Mutations in a minibinder designed against lysozyme

The target was lysozyme, with the sequence: MIDIEQLKADLRRDEGTRAKPYRDTVGKLTIGVGRNLDDVGLVPGEIELLLSNDTHTVVAALNQHCPWWVELPEPQGRALANMCFNLGVTRLLGFKKMLAALEARQFHTAADEALDSKWARQVKGRATRIAALYRTT

The starting minibinder had the sequence: KKMTKDDEEENEKNAERLKKLAEELSDLDLSSISNEELRKLIDYLKKVLDEIFSGDIPFSANLETQRIIIETYISYFEALLRYREAKEQ

A model of the two together, with the target as the first chain:
Amino acid sequence: MIDIEQLKADLRRDEGTRAKPYRDTVGKLTIGVGRNLDDVGLVPGEIELLLSNDTHTVVAALNQHCPWWVELPEPQGRALANMCFNLGVTRLLGFKKMLAALEARQFHTAADEALDSKWARQVKGRATRIAALYRTT
Amino acid sequence: KKMTKDDEEENEKNAERLKKLAEELSDLDLSSISNEELRKLIDYLKKVLDEIFSGDIPFSANLETQRIIIETYISYFEALLRYREAKEQ
Repeated sequence: MIDIEQLKADLRRDEGTRAKPYRDTVGKLTIGVGRNLDDVGLVPGEIELLLSNDTHTVVAALNQHCPWWVELPEPQGRALANMCFNLGVTRLLGFKKMLAALEARQFHTAADEALDSKWARQVKGRATRIAALYRTT
Repeated sequence: KKMTKDDEEENEKNAERLKKLAEELSDLDLSSISNEELRKLIDYLKKVLDEIFSGDIPFSANLETQRIIIETYISYFEALLRYREAKEQ
């Protein structure tokens, strides 16, 4: 039986380890240790792990920048986390009127401010669903 | 380090344990839980993770996923506790 740990070490050496995507010599989008995203992509277990990591990152960012969010009702907290995931925390923090409204529990105002944005015009249906969550009673 | 059949069984058992724990956490009414109870819950969750992940075996992707889910709950609960305590000052 082959030595799996030695094989992994050889592959890390020969393929390299890349956190950012790049095009290989034939133009295939590639990442990690030689993972071909165009032809192989991700399997379900890998997708779930990435989603769990990214959700943890969103929660950590909201804990740091919007500490009041932990007392929001569940629909409003989930909507804010969804926005943060989509925008990243830096762009989310630019929604000053929306965030002030959420902190003050003025949820209809928060929904209106979210919809009154370039972001809402770009993502369309997603913004409608997030605004509906903000308005949930 | 090679994952044995026994390691795979232990990984699956632990992943199911954490999955059930996450389901119980998602059902909590945090408005009814005191700061003392929340602190004890956080300490318990950390102890469970230490018990499962202090070992020397390779961990499956599924078990790592469940670990991250529990760590996300811990992070949220710690932030809630800090926010409540700040309001009480």

All structures and binding outcomes described here were predicted in silico, and none was measured.

In round 1, the A79D variant's predicted grip on the target was far looser than that of the starting design. A79, in binder helix 3, had rested against target N63, whereas the aspartate variant could not be placed with confidence. A larger, charged side chain probably fitted poorly where a methyl group had sufficed.

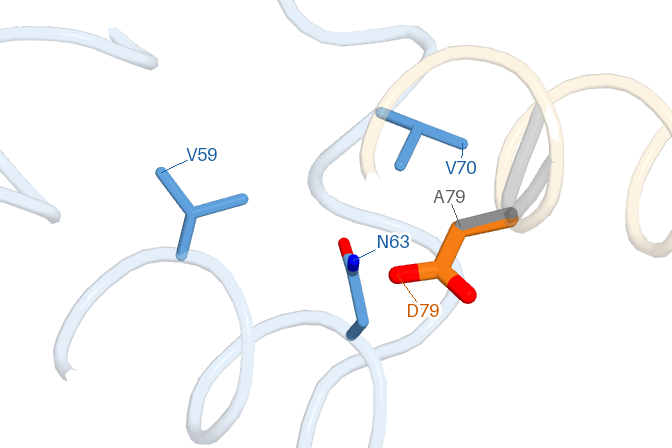
A79D laid onto the earlier design's pose, with the old side chain in gray, the new one in orange and target V59, N63 and V70 in blue. Here and below, any dashes link polar atoms that lie close in one sampled model; the text counts only contacts that most of the models share.

Round 2 evaluated Y76W, which was predicted to bind more weakly than the starting design. Y76, also in helix 3, had packed against target W69 and V70 and hydrogen-bonded to the V70 backbone. Tryptophan kept only the V70 packing, while binder T72 traded packing against target H56 for a hydrogen bond. The larger ring apparently could not replace the fit and hydroxyl group of tyrosine.

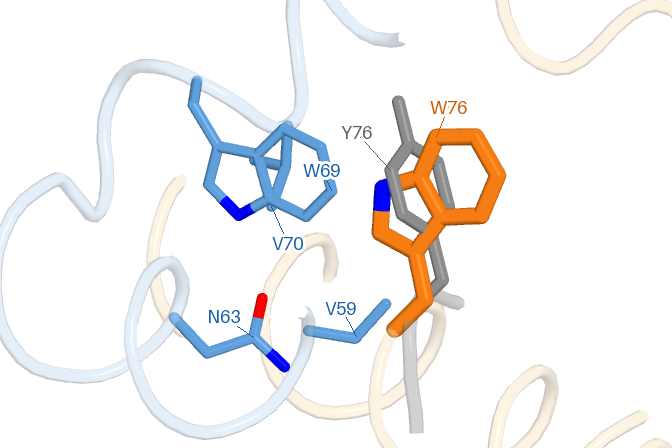
Y76W beside target V59, N63, W69 and V70.

With I68K/A79S swapped into helix 3 in round 3, the design ended up a weaker predicted binder. K68 retained the isoleucine's contacts with target S52 and N53 and also reached H56, to which binder T72 gained a hydrogen bond. S79 stayed against target N63 and added a hydrogen bond to it. These gains did not explain the decline, which could not be assigned to either mutation alone.

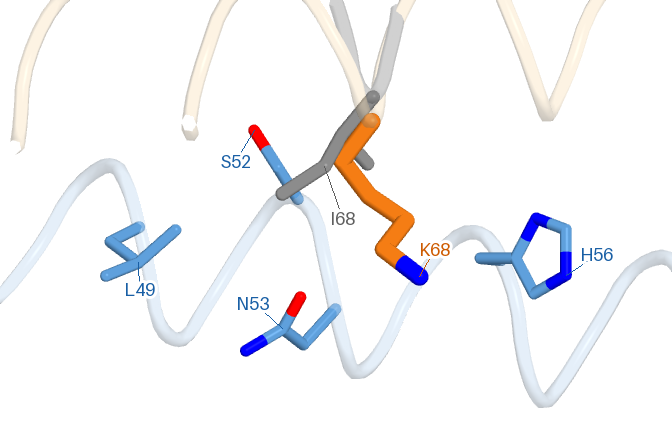
I68K beside target L49, S52, N53 and H56.

In round 4, the modelled grip of the T65M variant was essentially unchanged. Methionine lay against target E48 as the helix 3 threonine had, while binder E64 gained packing with target L49 and binder T72 a hydrogen bond to target H56. The position seemed to accept a longer side chain without profiting from it, and T65 was retained.

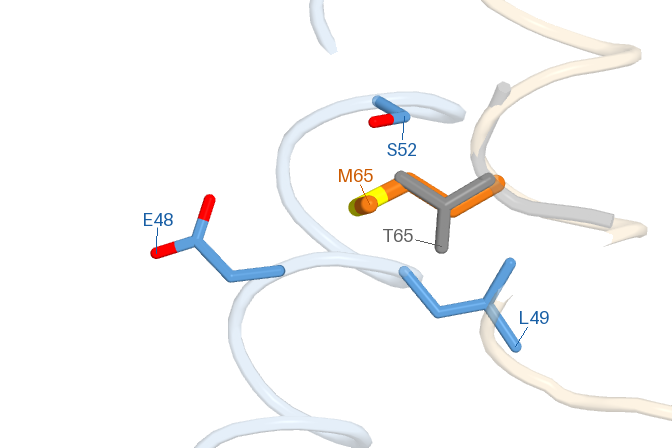
T65M with target E48, L49 and S52.

Round 5 tested A79Y/L80I, and predicted binding was far weaker than for the starting design. The original helix 3 residues had contacted target N63 and V70, respectively, but the variant had no reliable bound arrangement. Crowding by tyrosine at position 79 would be consistent with round 1, although the branched isoleucine may also have contributed.

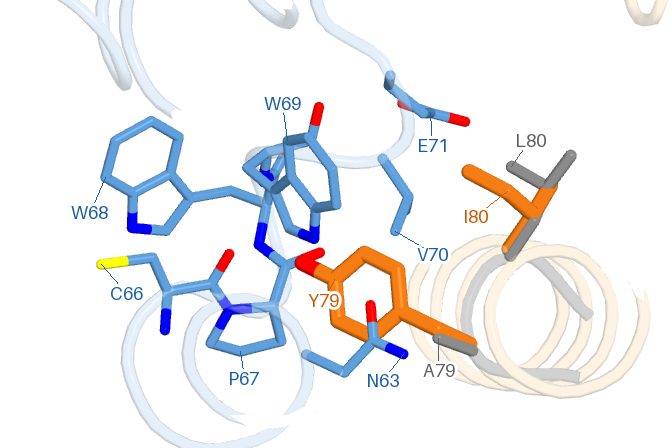
A79Y/L80I superimposed on the earlier design's pose, near target N63 and C66 through E71.

Introducing Y76M in round 6 gave a weaker binder in the prediction. Methionine preserved packing with target W69 and V70 and added V59, but lost the hydrogen bond to the V70 backbone. Binder L80 and R84 gained contacts with target E71, while binder Y83 parted from target V70 and E71, and binder T65 from target E48. Both replacements of Y76 had lost the same hydrogen bond, suggesting that its hydroxyl mattered.

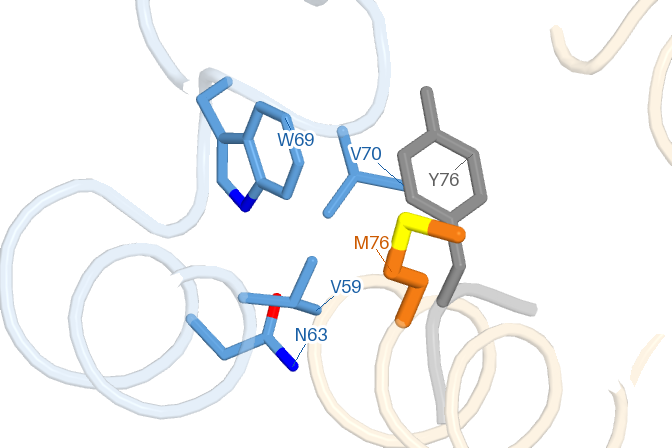
Y76M with target V59, N63, W69 and V70.

In round 7, the R84N variant was predicted to hold the target far more loosely. R84, in helix 3, had only grazed target E71, yet the asparagine variant could not be confidently positioned. So slight a contact did not account for the size of the loss, although removing a positive charge near that glutamate may have played a part.

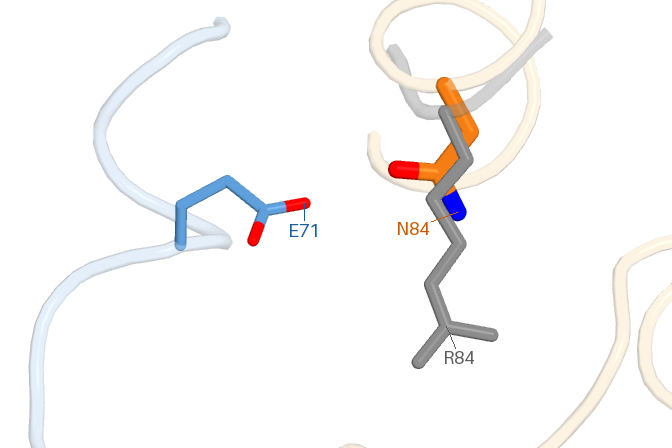
R84N and target E71.

Round 8 examined T72S, for which computed binding fell far below that of the starting design. T72 had sat against target H56 and V59 from the middle of helix 3, and no dependable complex emerged with serine. Because serine keeps the hydroxyl but lacks the methyl group, the nonpolar part of threonine was probably important for seating the helix.

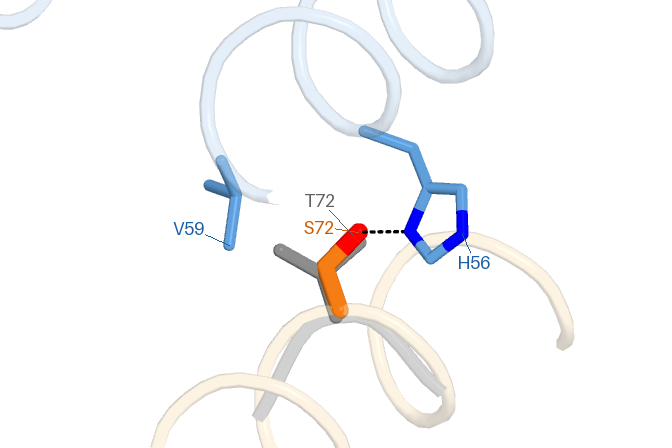
T72S beside target H56 and V59.

Substituting E64R in round 9 left the design a weaker predicted binder. Glutamate and arginine alike made only marginal contact with target L49 from this helix 3 position, so the contacts offered no explanation for the cost of reversing the charge.

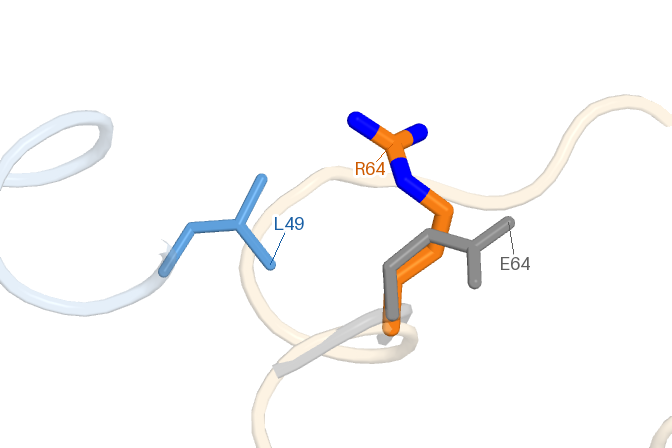
E64R and target L49.

In round 10, the K2R variant's expected grip was about as tight as before. The lysine, in a loop at the binder's N terminus, had touched target M1. Arginine instead formed a salt bridge with target D3, and binder T72 gained a hydrogen bond to target H56. An ion pair on a potentially mobile chain end may have been worth little, and the mutation was not kept.

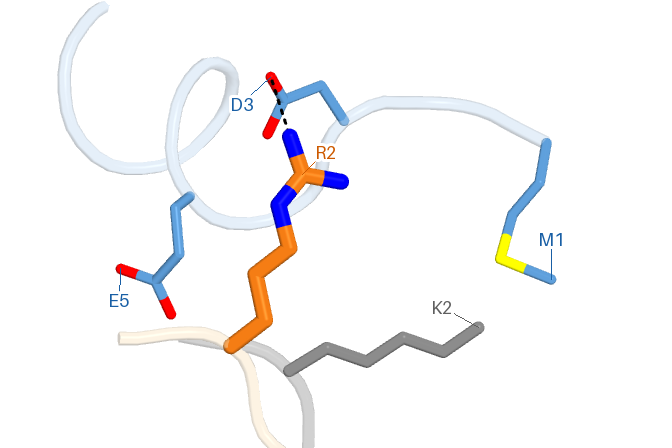
K2R with target M1, D3 and E5.

Round 11 evaluated I68M/L80A, which was predicted to bind about as strongly as the starting design. M68 kept the contacts with target S52 and N53 and added H56, and A80 still touched target V70. Binder T65 gained a hydrogen bond to the target L49 backbone, and binder Y76 reached target V59. Either both mutations were tolerated or their effects cancelled, and the starting design remained the best design so far.

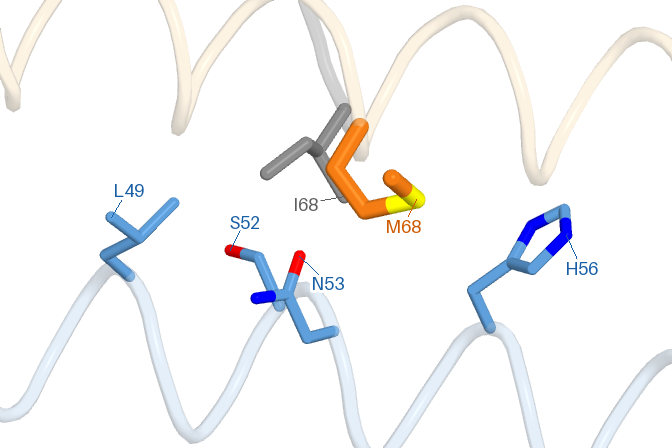
I68M with target L49, S52, N53 and H56.

With L80K swapped in for round 12, the design became a stronger predicted binder. Leucine had simply packed against target V70. Lysine preserved that contact, hydrogen-bonded to the V70 backbone and formed a salt bridge with target E71, which binder K87 relinquished. Its hydrocarbon stem and charged tip seemed well matched to a valine next to a glutamate. L80K was carried forward.

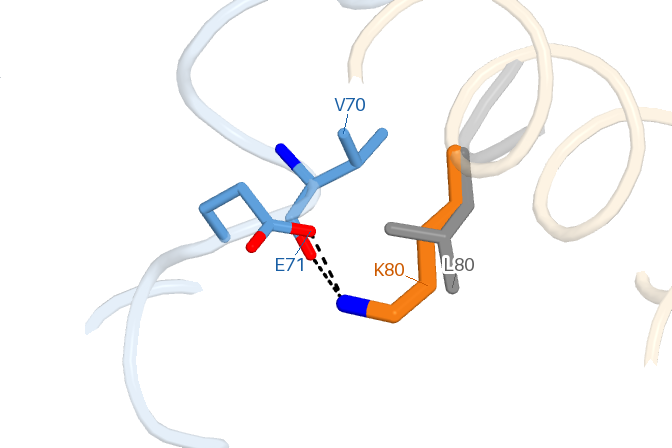
L80K beside target V70 and E71.

In round 13, the A61I variant's modelled grip was tighter than that of the L80K design. The helix 3 alanine had scarcely reached target L49, whereas isoleucine packed against both L49 and E46. The larger hydrophobic side chain probably covered surface that alanine had left exposed. A61I/L80K became the best design so far.

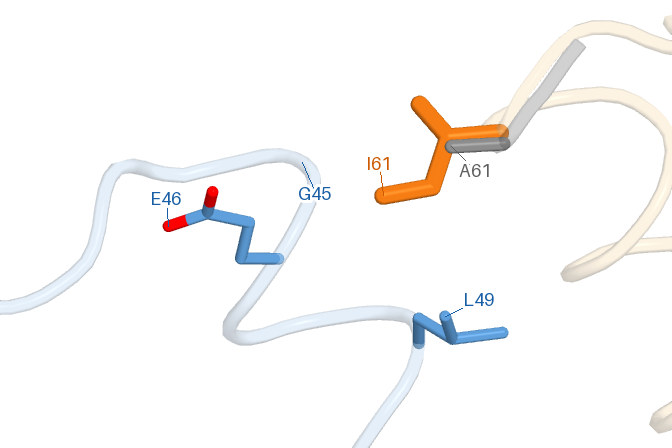
A61I with target G45, E46 and L49.

Round 14 tested K2P, and predicted binding roughly matched that of the best design so far. In this background, neither lysine nor proline at the loop position contacted the target persistently. Binder K1 gained a backbone hydrogen bond to target E5 without evident benefit, and the mutation was set aside.

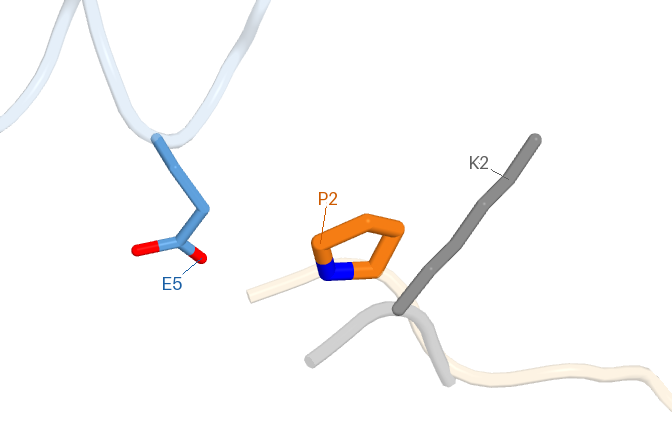
K2P and target E5.

Introducing D6E in round 15 gave a design expected to bind much like A61I/L80K. The residue lay in binder helix 1 and had no lasting contact with the target in either form. Lengthening it while conserving its charge presumably left the interface undisturbed, and D6 was retained.

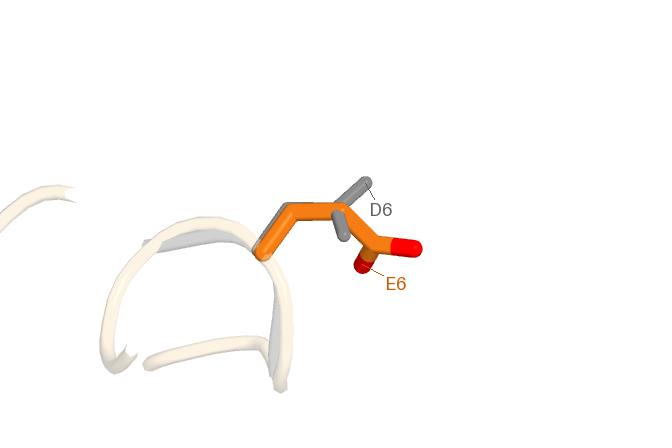
D6E, with no target residue near enough to be drawn.

In round 16, the T72A/A79N variant's predicted hold on the target was far looser. T72 had contacted target H56 and V59, and A79 target N63, but no trustworthy placement was found for the double mutant. Shrinking residue 72 and enlarging residue 79 echoed rounds 8 and 1, so either mutation, or both, could have been responsible.

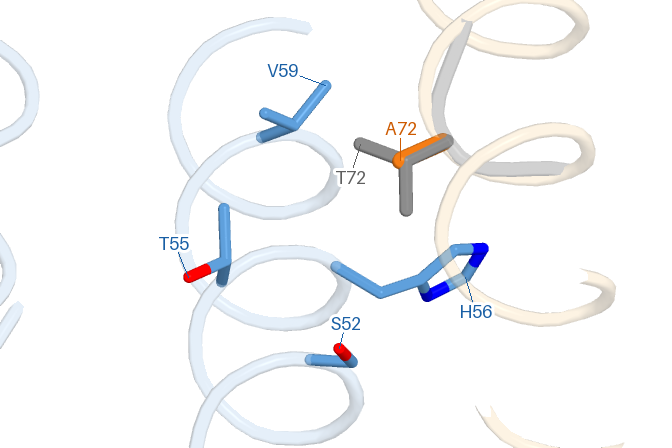
T72A laid onto the earlier design's pose, with target S52, T55, H56 and V59.

Round 17 examined E71D/K80Y, which was computed to bind more weakly than the best design so far. Binder residue 71, in helix 3, only brushed target H56 before and after. Y80 packed against target V70 and E71 but lacked the lysine's hydrogen bond and salt bridge. Binder K87 regained its bridge to target E71 and binder Y76 reached target V59, while binder S75 lost a hydrogen bond to target N63. Losing the lysine's polar contacts was a plausible cause, though an effect of E71D could not be excluded.

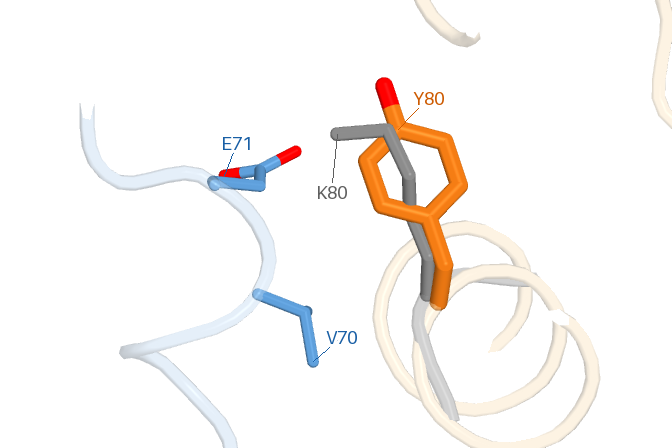
K80Y beside target V70 and E71.

Substituting E10Q/I69N in round 18 produced a stronger predicted binder. Residue 10, in helix 1, made no sustained target contact in either form. In helix 3, I69 had hardly touched target S52, whereas asparagine hydrogen-bonded to it. Binder I61 and E64 also gained packing with target G45 and L49, respectively, and binder R84 formed a salt bridge with target E71. A polar partner for the serine hydroxyl seemed the likelier source of the gain, but neither mutation was tested alone. Both were carried forward.

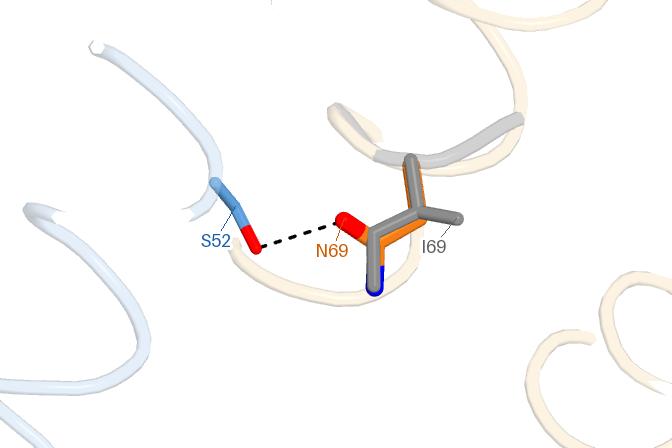
I69N and target S52.

In round 19, the N69D variant's modelled grip was about the same as that of the best design so far. Aspartate kept the hydrogen bond to target S52, suggesting that either an amide or a carboxylate could partner the serine. N69 was retained.

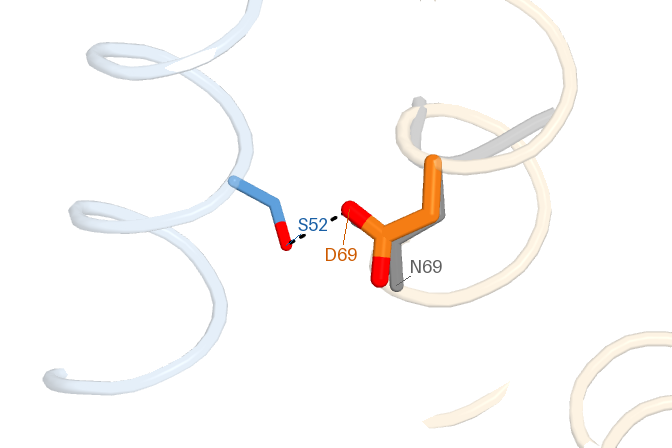
N69D and target S52.

The best design overall was E10Q/A61I/I69N/L80K, from round 18. It had a confidently modelled interface and was predicted to bind far more strongly than the starting design. Its sequence was: KKMTKDDEEQNEKNAERLKKLAEELSDLDLSSISNEELRKLIDYLKKVLDEIFSGDIPFSINLETQRINIETYISYFEAKLRYREAKEQ

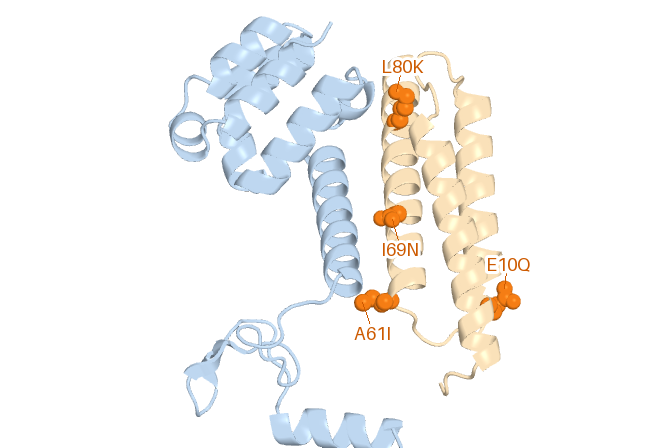
The final complex, with the target in pale blue, the binder in pale orange and the side chains that differ from the start as orange spheres.

Taken together, the predictions favored a binder that laid helix 3 along the target's helical surface from G45 to E71. At one end, they preferred hydrophobic isoleucine to alanine at binder position 61, against target G45, E46 and L49. Binder E64, T65 and I68 continued the packing over target E48, L49, S52 and N53, and methionine brought no evident advantage at 65 or, alongside L80A, at 68. Position 69 appeared to suit a short hydrogen-bonding partner for target S52, either asparagine or aspartate.

In the middle of the helix, the predictions favored keeping threonine at 72 against target H56 and V59, tyrosine at 76 for both packing and a hydrogen bond to the target V70 backbone, and a small alanine at 79 against target N63. Binder S75 hydrogen-bonded to that asparagine and binder Y83 covered target P67, W68, V70 and E71, although neither was varied. At the far end, long, positively charged side chains were preferred near target E71, namely lysine at 80 and arginine at 84.

The changes to avoid, according to the predictions, were larger residues at 79, smaller ones at 72 and asparagine at 84, which accompanied the largest losses, followed by tryptophan or methionine at 76 and arginine at 64. Mutations at binder positions 2 and 6 made little difference, and additional contacts did not by themselves mean stronger predicted binding.